# Side-chain replacements in a minibinder for a Fido domain

The target is a Fido domain-containing protein from Corynebacterium.

Target sequence: MLVELACAVNQGCGDRITESGEPESYLGFTVDRASLESAVYAPFQLLSGHPRYASVFDRGATLTVHIAITHPFADGNKRTALIVGLTYLRLFSIHVRAPKGKEPDLATGEEGTQLMEYIVTHSANLDSVIAHTSRAFQRWADIDDLAQRYRQK

Starting binder: MTLLQFLKLFKLALESIEKYEKKPGGRASRNKGLLTKEFIKYMKEKYGEEFSSQEDIIKKYKELEAQ

The two are predicted to dock like this:
Amino acid sequence: MLVELACAVNQGCGDRITESGEPESYLGFTVDRASLESAVYAPFQLLSGHPRYASVFDRGATLTVHIAITHPFADGNKRTALIVGLTYLRLFSIHVRAPKGKEPDLATGEEGTQLMEYIVTHSANLDSVIAHTSRAFQRWADIDDLAQRYRQK
Amino acid sequence: MTLLQFLKLFKLALESIEKYEKKPGGRASRNKGLLTKEFIKYMKEKYGEEFSSQEDIIKKYKELEAQ
């Protein structure tokens, strides 16, 4: 299911259509399915029978990092990776918000863009990049939680 | 993942397609249709659930969420 989500999101984020202007099946587009399946499976790895990534933030970050780095699509990998990771957080009712004074949509704004650039330029240390991404997701979630508390006063 | 979680993921995927569509009214509608077709197939294979439409899936989600 996360594979199908990533494909559908990528078709919305990329400029890819058939030469005739008709959409391909998004499962039939040029996608490295092996890389995408590996990226989707990565958050749920077990180490010695225990979850490698116990936190929802760590699992969401792992999704984003692996999609971005393995580059399974012809185009739109960074934006797709971020949207998929943030959608995974929403599955657990975790919502995110950009810092005050920044573009409010993280997936299209400067905060998300800077994170994705950091991921692809620092990919030599995968665990460090996942931890960095997880902290960014947690920071954005803390901002949203605080903002929601003030609105409810 | 539970049945409820897959239904929620489907709903969230539809919302993401609509939000990030560069050409409203065309690609978003087709992309939602393609996702729905694959989800119906997946849910039949994994859970034996028989859905016929996006509306059936969302109705089931709301039903289970309310429990």

Every structure and outcome here comes from computation, and none from measurement.

## Round 1

In the binder's first helix, the replacements are Lys8 to Thr and Leu12 to Arg. Lys8 hydrogen-bonds to target Arg90, Leu91 and Ser93, while Leu12 rests against target Thr87, Arg90 and Leu91.

Predicted target engagement is greatly reduced relative to the starting design, which remains the incumbent. The variant cannot be placed reliably on the target. Lost hydrogen bonds or a charge forced near target Arg90 could be responsible.

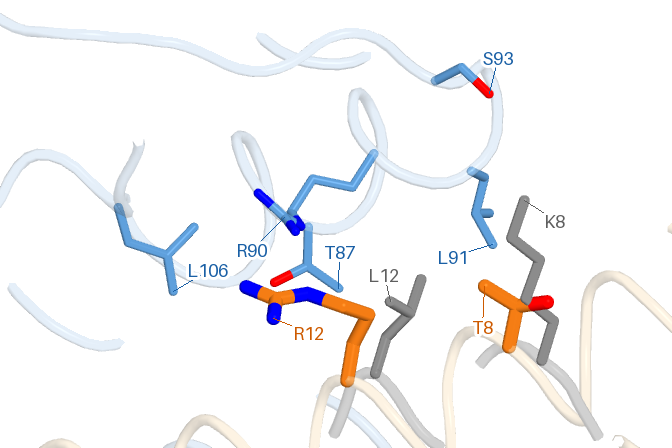
Lys8 to Thr and Leu12 to Arg near target Thr87, Arg90, Leu91 and Ser93, with old side chains gray, new ones orange and target residues blue. Each close-up shows one of several predicted models, with close polar atoms joined by dashes; the text counts only contacts that most of the models share.

## Round 2

Glu21 to Ser, in the binder's loop, accompanies Asn31 to Ala, in its second helix. Glu21 grazes target Gly12, and Asn31 touches target Gln11.

The pair is expected to improve binding and is carried forward. Ser21 settles against Gly12, and Ala31 meets target Ala8 as well as Gln11. Smaller side chains may fit this target helix better, though neither replacement is tested alone.

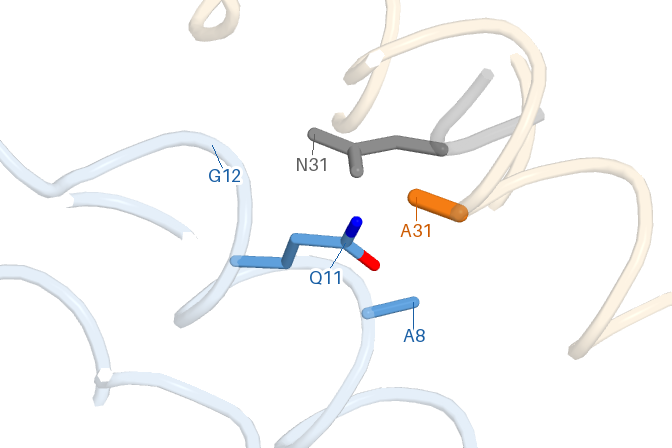
Asn31 to Ala beside target Ala8, Gln11 and Gly12.

## Round 3

Glu38 to Asn removes a second-helix negative charge lying close to target Glu4.

With Asn38 in place, predicted binding stays about level, and the incumbent stands. Asn38 still touches Glu4, suggesting that the repulsion costs little.

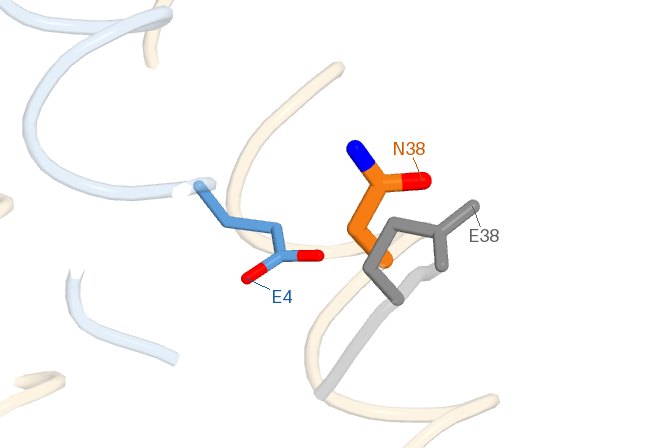
Glu38 to Asn beside target Glu4.

## Round 4

Arg27 to Trp alters a second-helix residue that leans on target Pro23.

Modelled engagement is sharply reduced relative to the incumbent. Trp27 adds contacts with target Gln11 and Gly12, while binder Ala31 loses target Ala8. The rigid ring may suit this helix end less than flexible, polar arginine does.

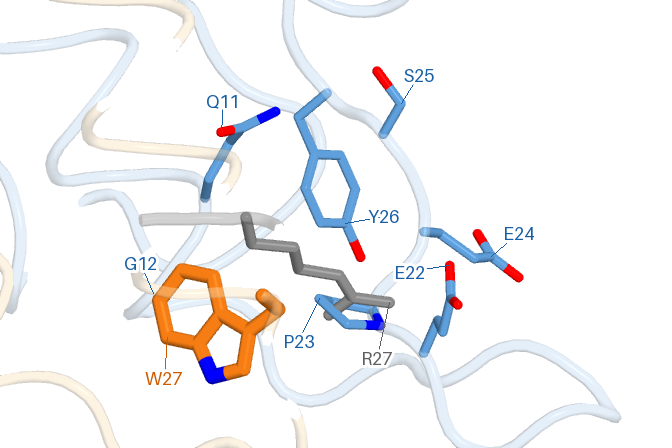
Arg27 to Trp among target Gln11, Gly12 and Pro23.

## Round 5

Ala13 to Gly removes a first-helix methyl group that touches target Leu5.

The replacement is expected to improve binding greatly and joins the incumbent. Gly13 only brushes target Leu5 and Thr87, but binder Phe10, Arg27 and Leu34 gain contacts with target Met1, Gly12 and Ala8, respectively. Binder Ala31 and Leu35 lose contacts. Although glycine usually destabilizes helices, here it may let the binder seat more favorably.

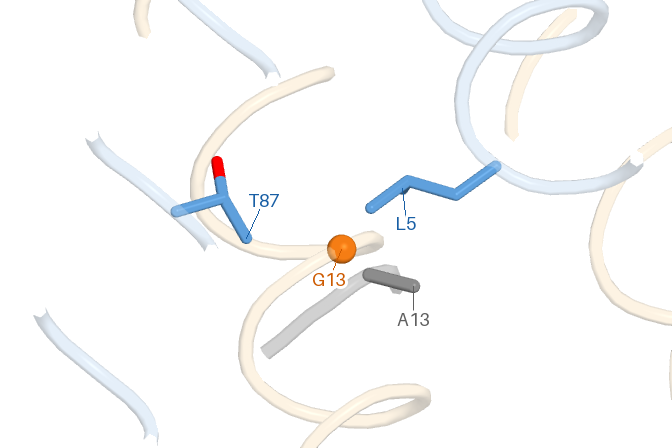
Ala13 to Gly beside target Leu5 and Thr87.

## Round 6

Phe39 to Val shrinks a second-helix side chain resting on target Met1.

With Val39 in place, predicted binding falls, and the incumbent stays. Valine still reaches Met1, and binder Leu35 gains target Glu4, so the contacts do not explain the decline.

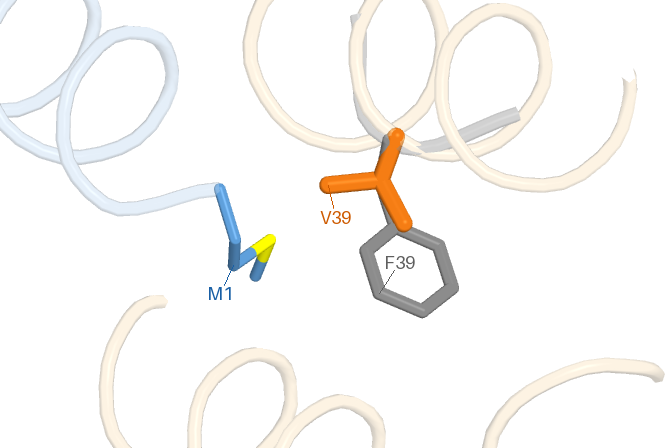
Phe39 to Val beside target Met1.

## Round 7

Leu9 to Met, in the first helix, comes with Ser21 to Tyr. Leu9 touches target Met1 and Leu2, and Ser21 touches target Gly12.

Computed engagement drops far below the incumbent's. Met9 extends to target Tyr88 and Leu91, and Tyr21 hydrogen-bonds to the target backbone at Val9 and Gly12. Yet binder Lys8, Phe10 and Ile17 lose contacts, suggesting that the longer side chains unseat other parts of the interface.

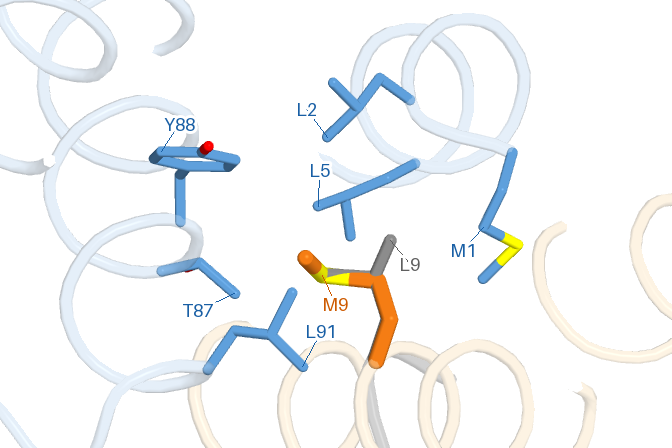
Leu9 to Met among target Met1, Leu2, Tyr88 and Leu91.

## Round 8

Tyr20 to Trp is paired with Glu38 to Arg. Tyr20, ending the first helix, lies against target Ile83 and Ala107, while Glu38 adjoins target Glu4.

The pair is expected to weaken binding and is dropped. Trp20 trades Ala107 for target Asp105, Leu106 and Thr108, and Arg38 approaches the like-charged target Arg33. Binder Lys22 loses its hold on target Gly12, Cys13 and Asp15, so a disturbed loop may contribute.

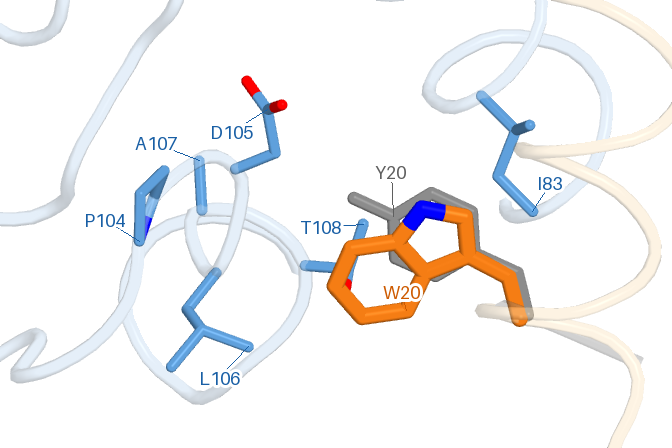
Tyr20 to Trp near target Ile83 and Pro104 through Thr108.

## Round 9

Phe6 to Asp, in the first helix, is combined with Phe39 to Val. Both rings touch target Met1.

With both replacements in place, predicted binding rises, making this the incumbent. The smaller residues still contact Met1. Binder Tyr42 now hydrogen-bonds to that residue's backbone and touches target Glu4, whose repulsion with binder Glu38 disappears. Since Val39 alone is unfavorable, the benefit presumably comes from Asp6 or from the combination.

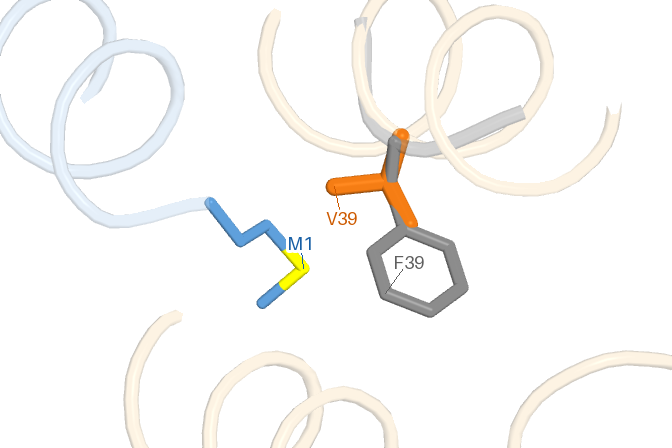
Phe39 to Val next to target Met1.

## Round 10

Ser21 to Asn accompanies Tyr42 to Glu. Ser21 rests on target Gly12, and Tyr42, in the second helix, covers target Met1 and Glu4.

Predicted engagement is greatly reduced relative to the incumbent. Glu42 keeps only the backbone hydrogen bond to Met1, Asn21 scarcely reaches the target, and binder Lys22 loses its backbone bond to Gly12. Either a poorer loop fit or an acid near Glu4 could account for this.

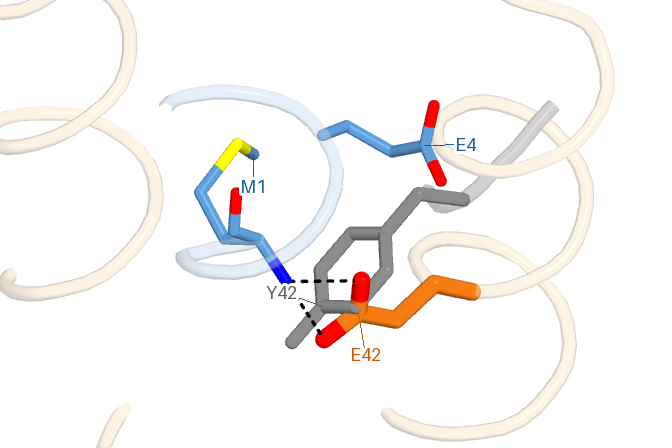
Tyr42 to Glu beside target Met1 and Glu4.

## Round 11

Ser21 to Ala removes the hydroxyl from the loop residue facing target Gly12.

This is expected to leave binding much as it is, and serine stays. Ala21 keeps the Gly12 contact, suggesting that small size matters more than the hydroxyl.

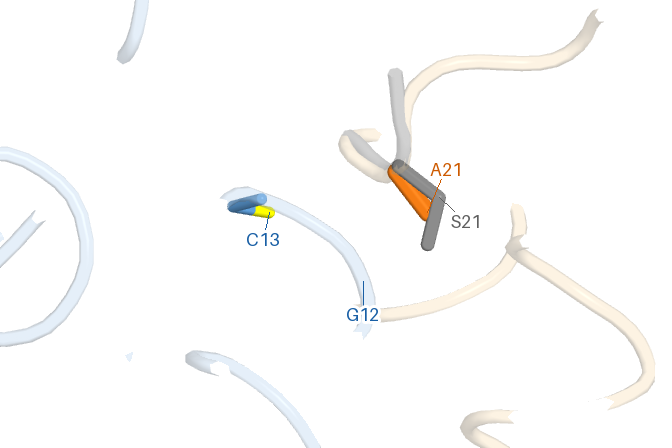
Ser21 to Ala beside target Gly12 and Cys13.

## Round 12

Phe10 to Trp and Leu34 to Ser alter the first and second helices, respectively. Phe10 touches target Met1, and Leu34 spans target Ala8 and Gln11.

With these in place, modelled binding falls below the incumbent's. Trp10 retains Met1, while Ser34 hydrogen-bonds to Gln11 but loses Ala8. The polar bond may not repay the lost nonpolar contact, although Trp10 could also contribute.

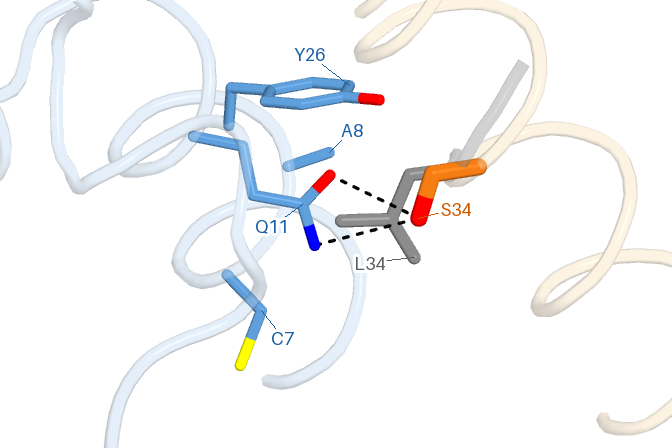
Leu34 to Ser among target Cys7, Ala8, Gln11 and Tyr26.

## Round 13

Gly13 to Ala and Ser21 to Glu restore two starting residues. Gly13 skims target Leu5 and Thr87, and Ser21 meets target Gly12.

Computed engagement is far lower than the incumbent's. Ala13 hardly meets Leu5, Glu21 finds no stable partner, and binder Lys22 and Leu34 lose contacts. Added bulk at either position plausibly hinders a close approach.

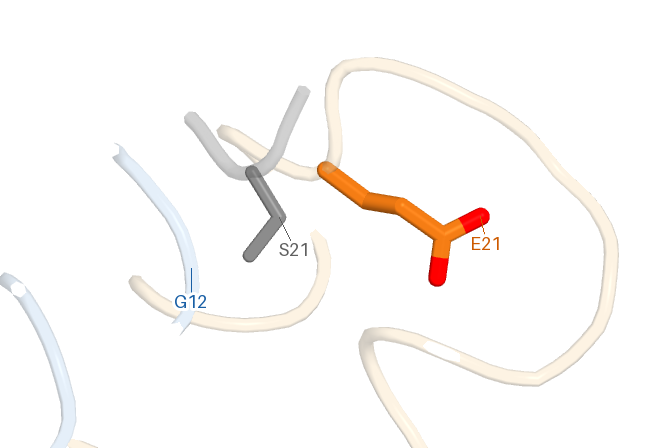
Ser21 to Glu beside target Gly12.

## Round 14

Tyr42 to Phe removes the hydroxyl from a residue that touches target Met1 and Glu4 and hydrogen-bonds to the Met1 backbone.

The replacement is expected to leave binding about the same and is not kept. Phe42 loses the bond but preserves both contacts, so the ring appears to be the useful part.

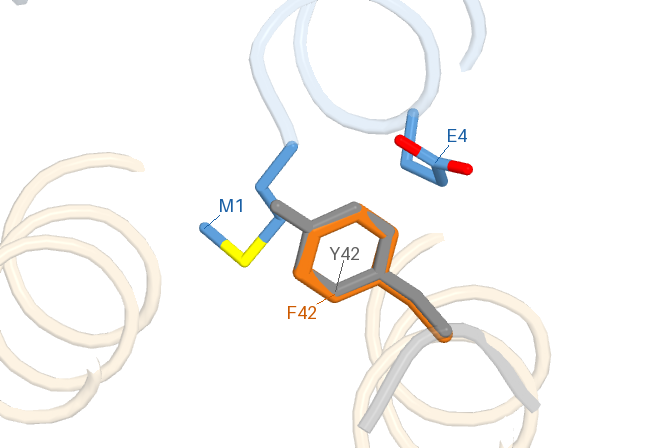
Tyr42 to Phe beside target Met1 and Glu4.

## Round 15

Glu38 to Arg, now alone, reverses the charge of a residue touching target Glu4.

With Arg38 in place, predicted binding stays roughly level, and the incumbent holds. Arginine keeps Glu4 and adds target Cys7, but nears target Arg33. Flanked by opposite charges, this position may have little preference of its own.

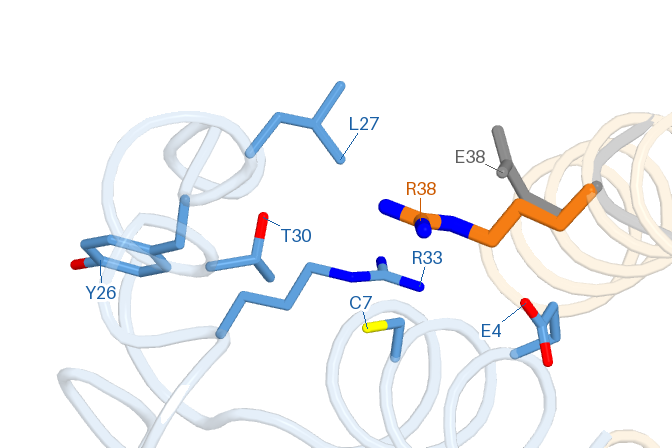
Glu38 to Arg near target Glu4, Cys7 and Arg33.

## Round 16

Glu15 to Gln, in the first helix, comes with Leu34 to Met. Glu15 forms a salt bridge with target Arg90, and Leu34 contacts target Ala8 and Gln11.

Predicted engagement is comparable to that of the incumbent, which is retained. Gln15 hydrogen-bonds to Arg90, and Met34 keeps leucine's partners while adding target Cys7. Each probably preserves enough of its predecessor's role.

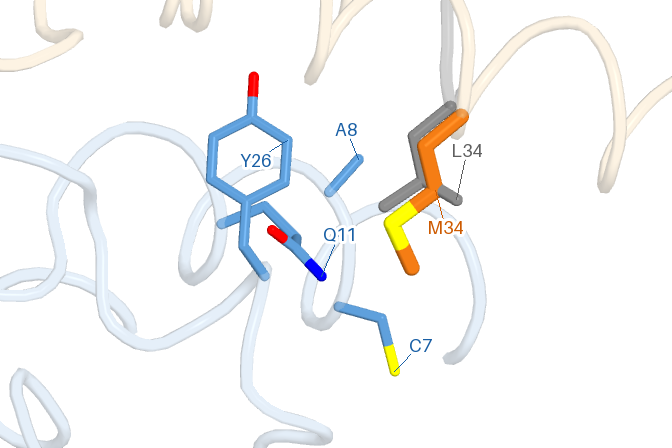
Leu34 to Met among target Cys7, Ala8, Gln11 and Tyr26.

## What the target wants

The best design is the incumbent from round 9, predicted to bind far better than the start. It carries Phe6 to Asp, Ala13 to Gly, Glu21 to Ser, Asn31 to Ala and Phe39 to Val.

Final binder: MTLLQDLKLFKLGLESIEKYSKKPGGRASRAKGLLTKEVIKYMKEKYGEEFSSQEDIIKKYKELEAQ

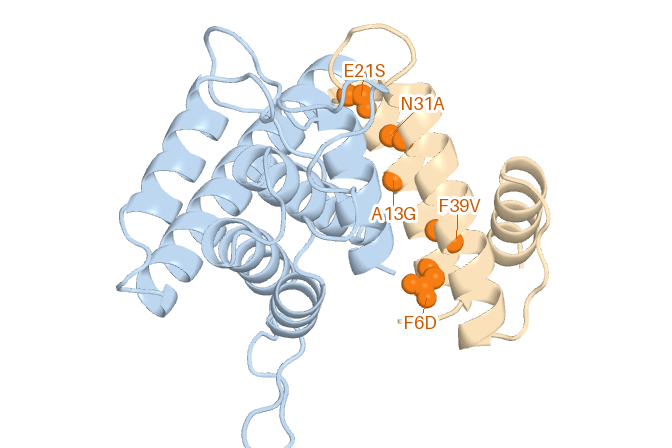
The final complex, with the target pale blue, the binder pale orange and side chains that differ from the start as orange spheres.

The predictions favor small binder residues facing the target helix from Leu5 to Gly12: glycine at 13, and serine or alanine at 21. They also favor arginine over tryptophan at 27.

Evidence from paired replacements is less certain. It supports a nonpolar chain at binder position 34, an aromatic ring at 42, tyrosine at 20, and keeping Lys8 and Leu12 against target Arg90 and Leu91. Val39 is favored only alongside Asp6. Position 38 tolerates either charge or none, and position 15 appears to accept glutamine.

The changes to avoid are added bulk at 13, 21 or 27 and those that pull binder Lys22 away from target Gly12. In these models, extra contacts at one residue often fail to make up for a poorer fit elsewhere.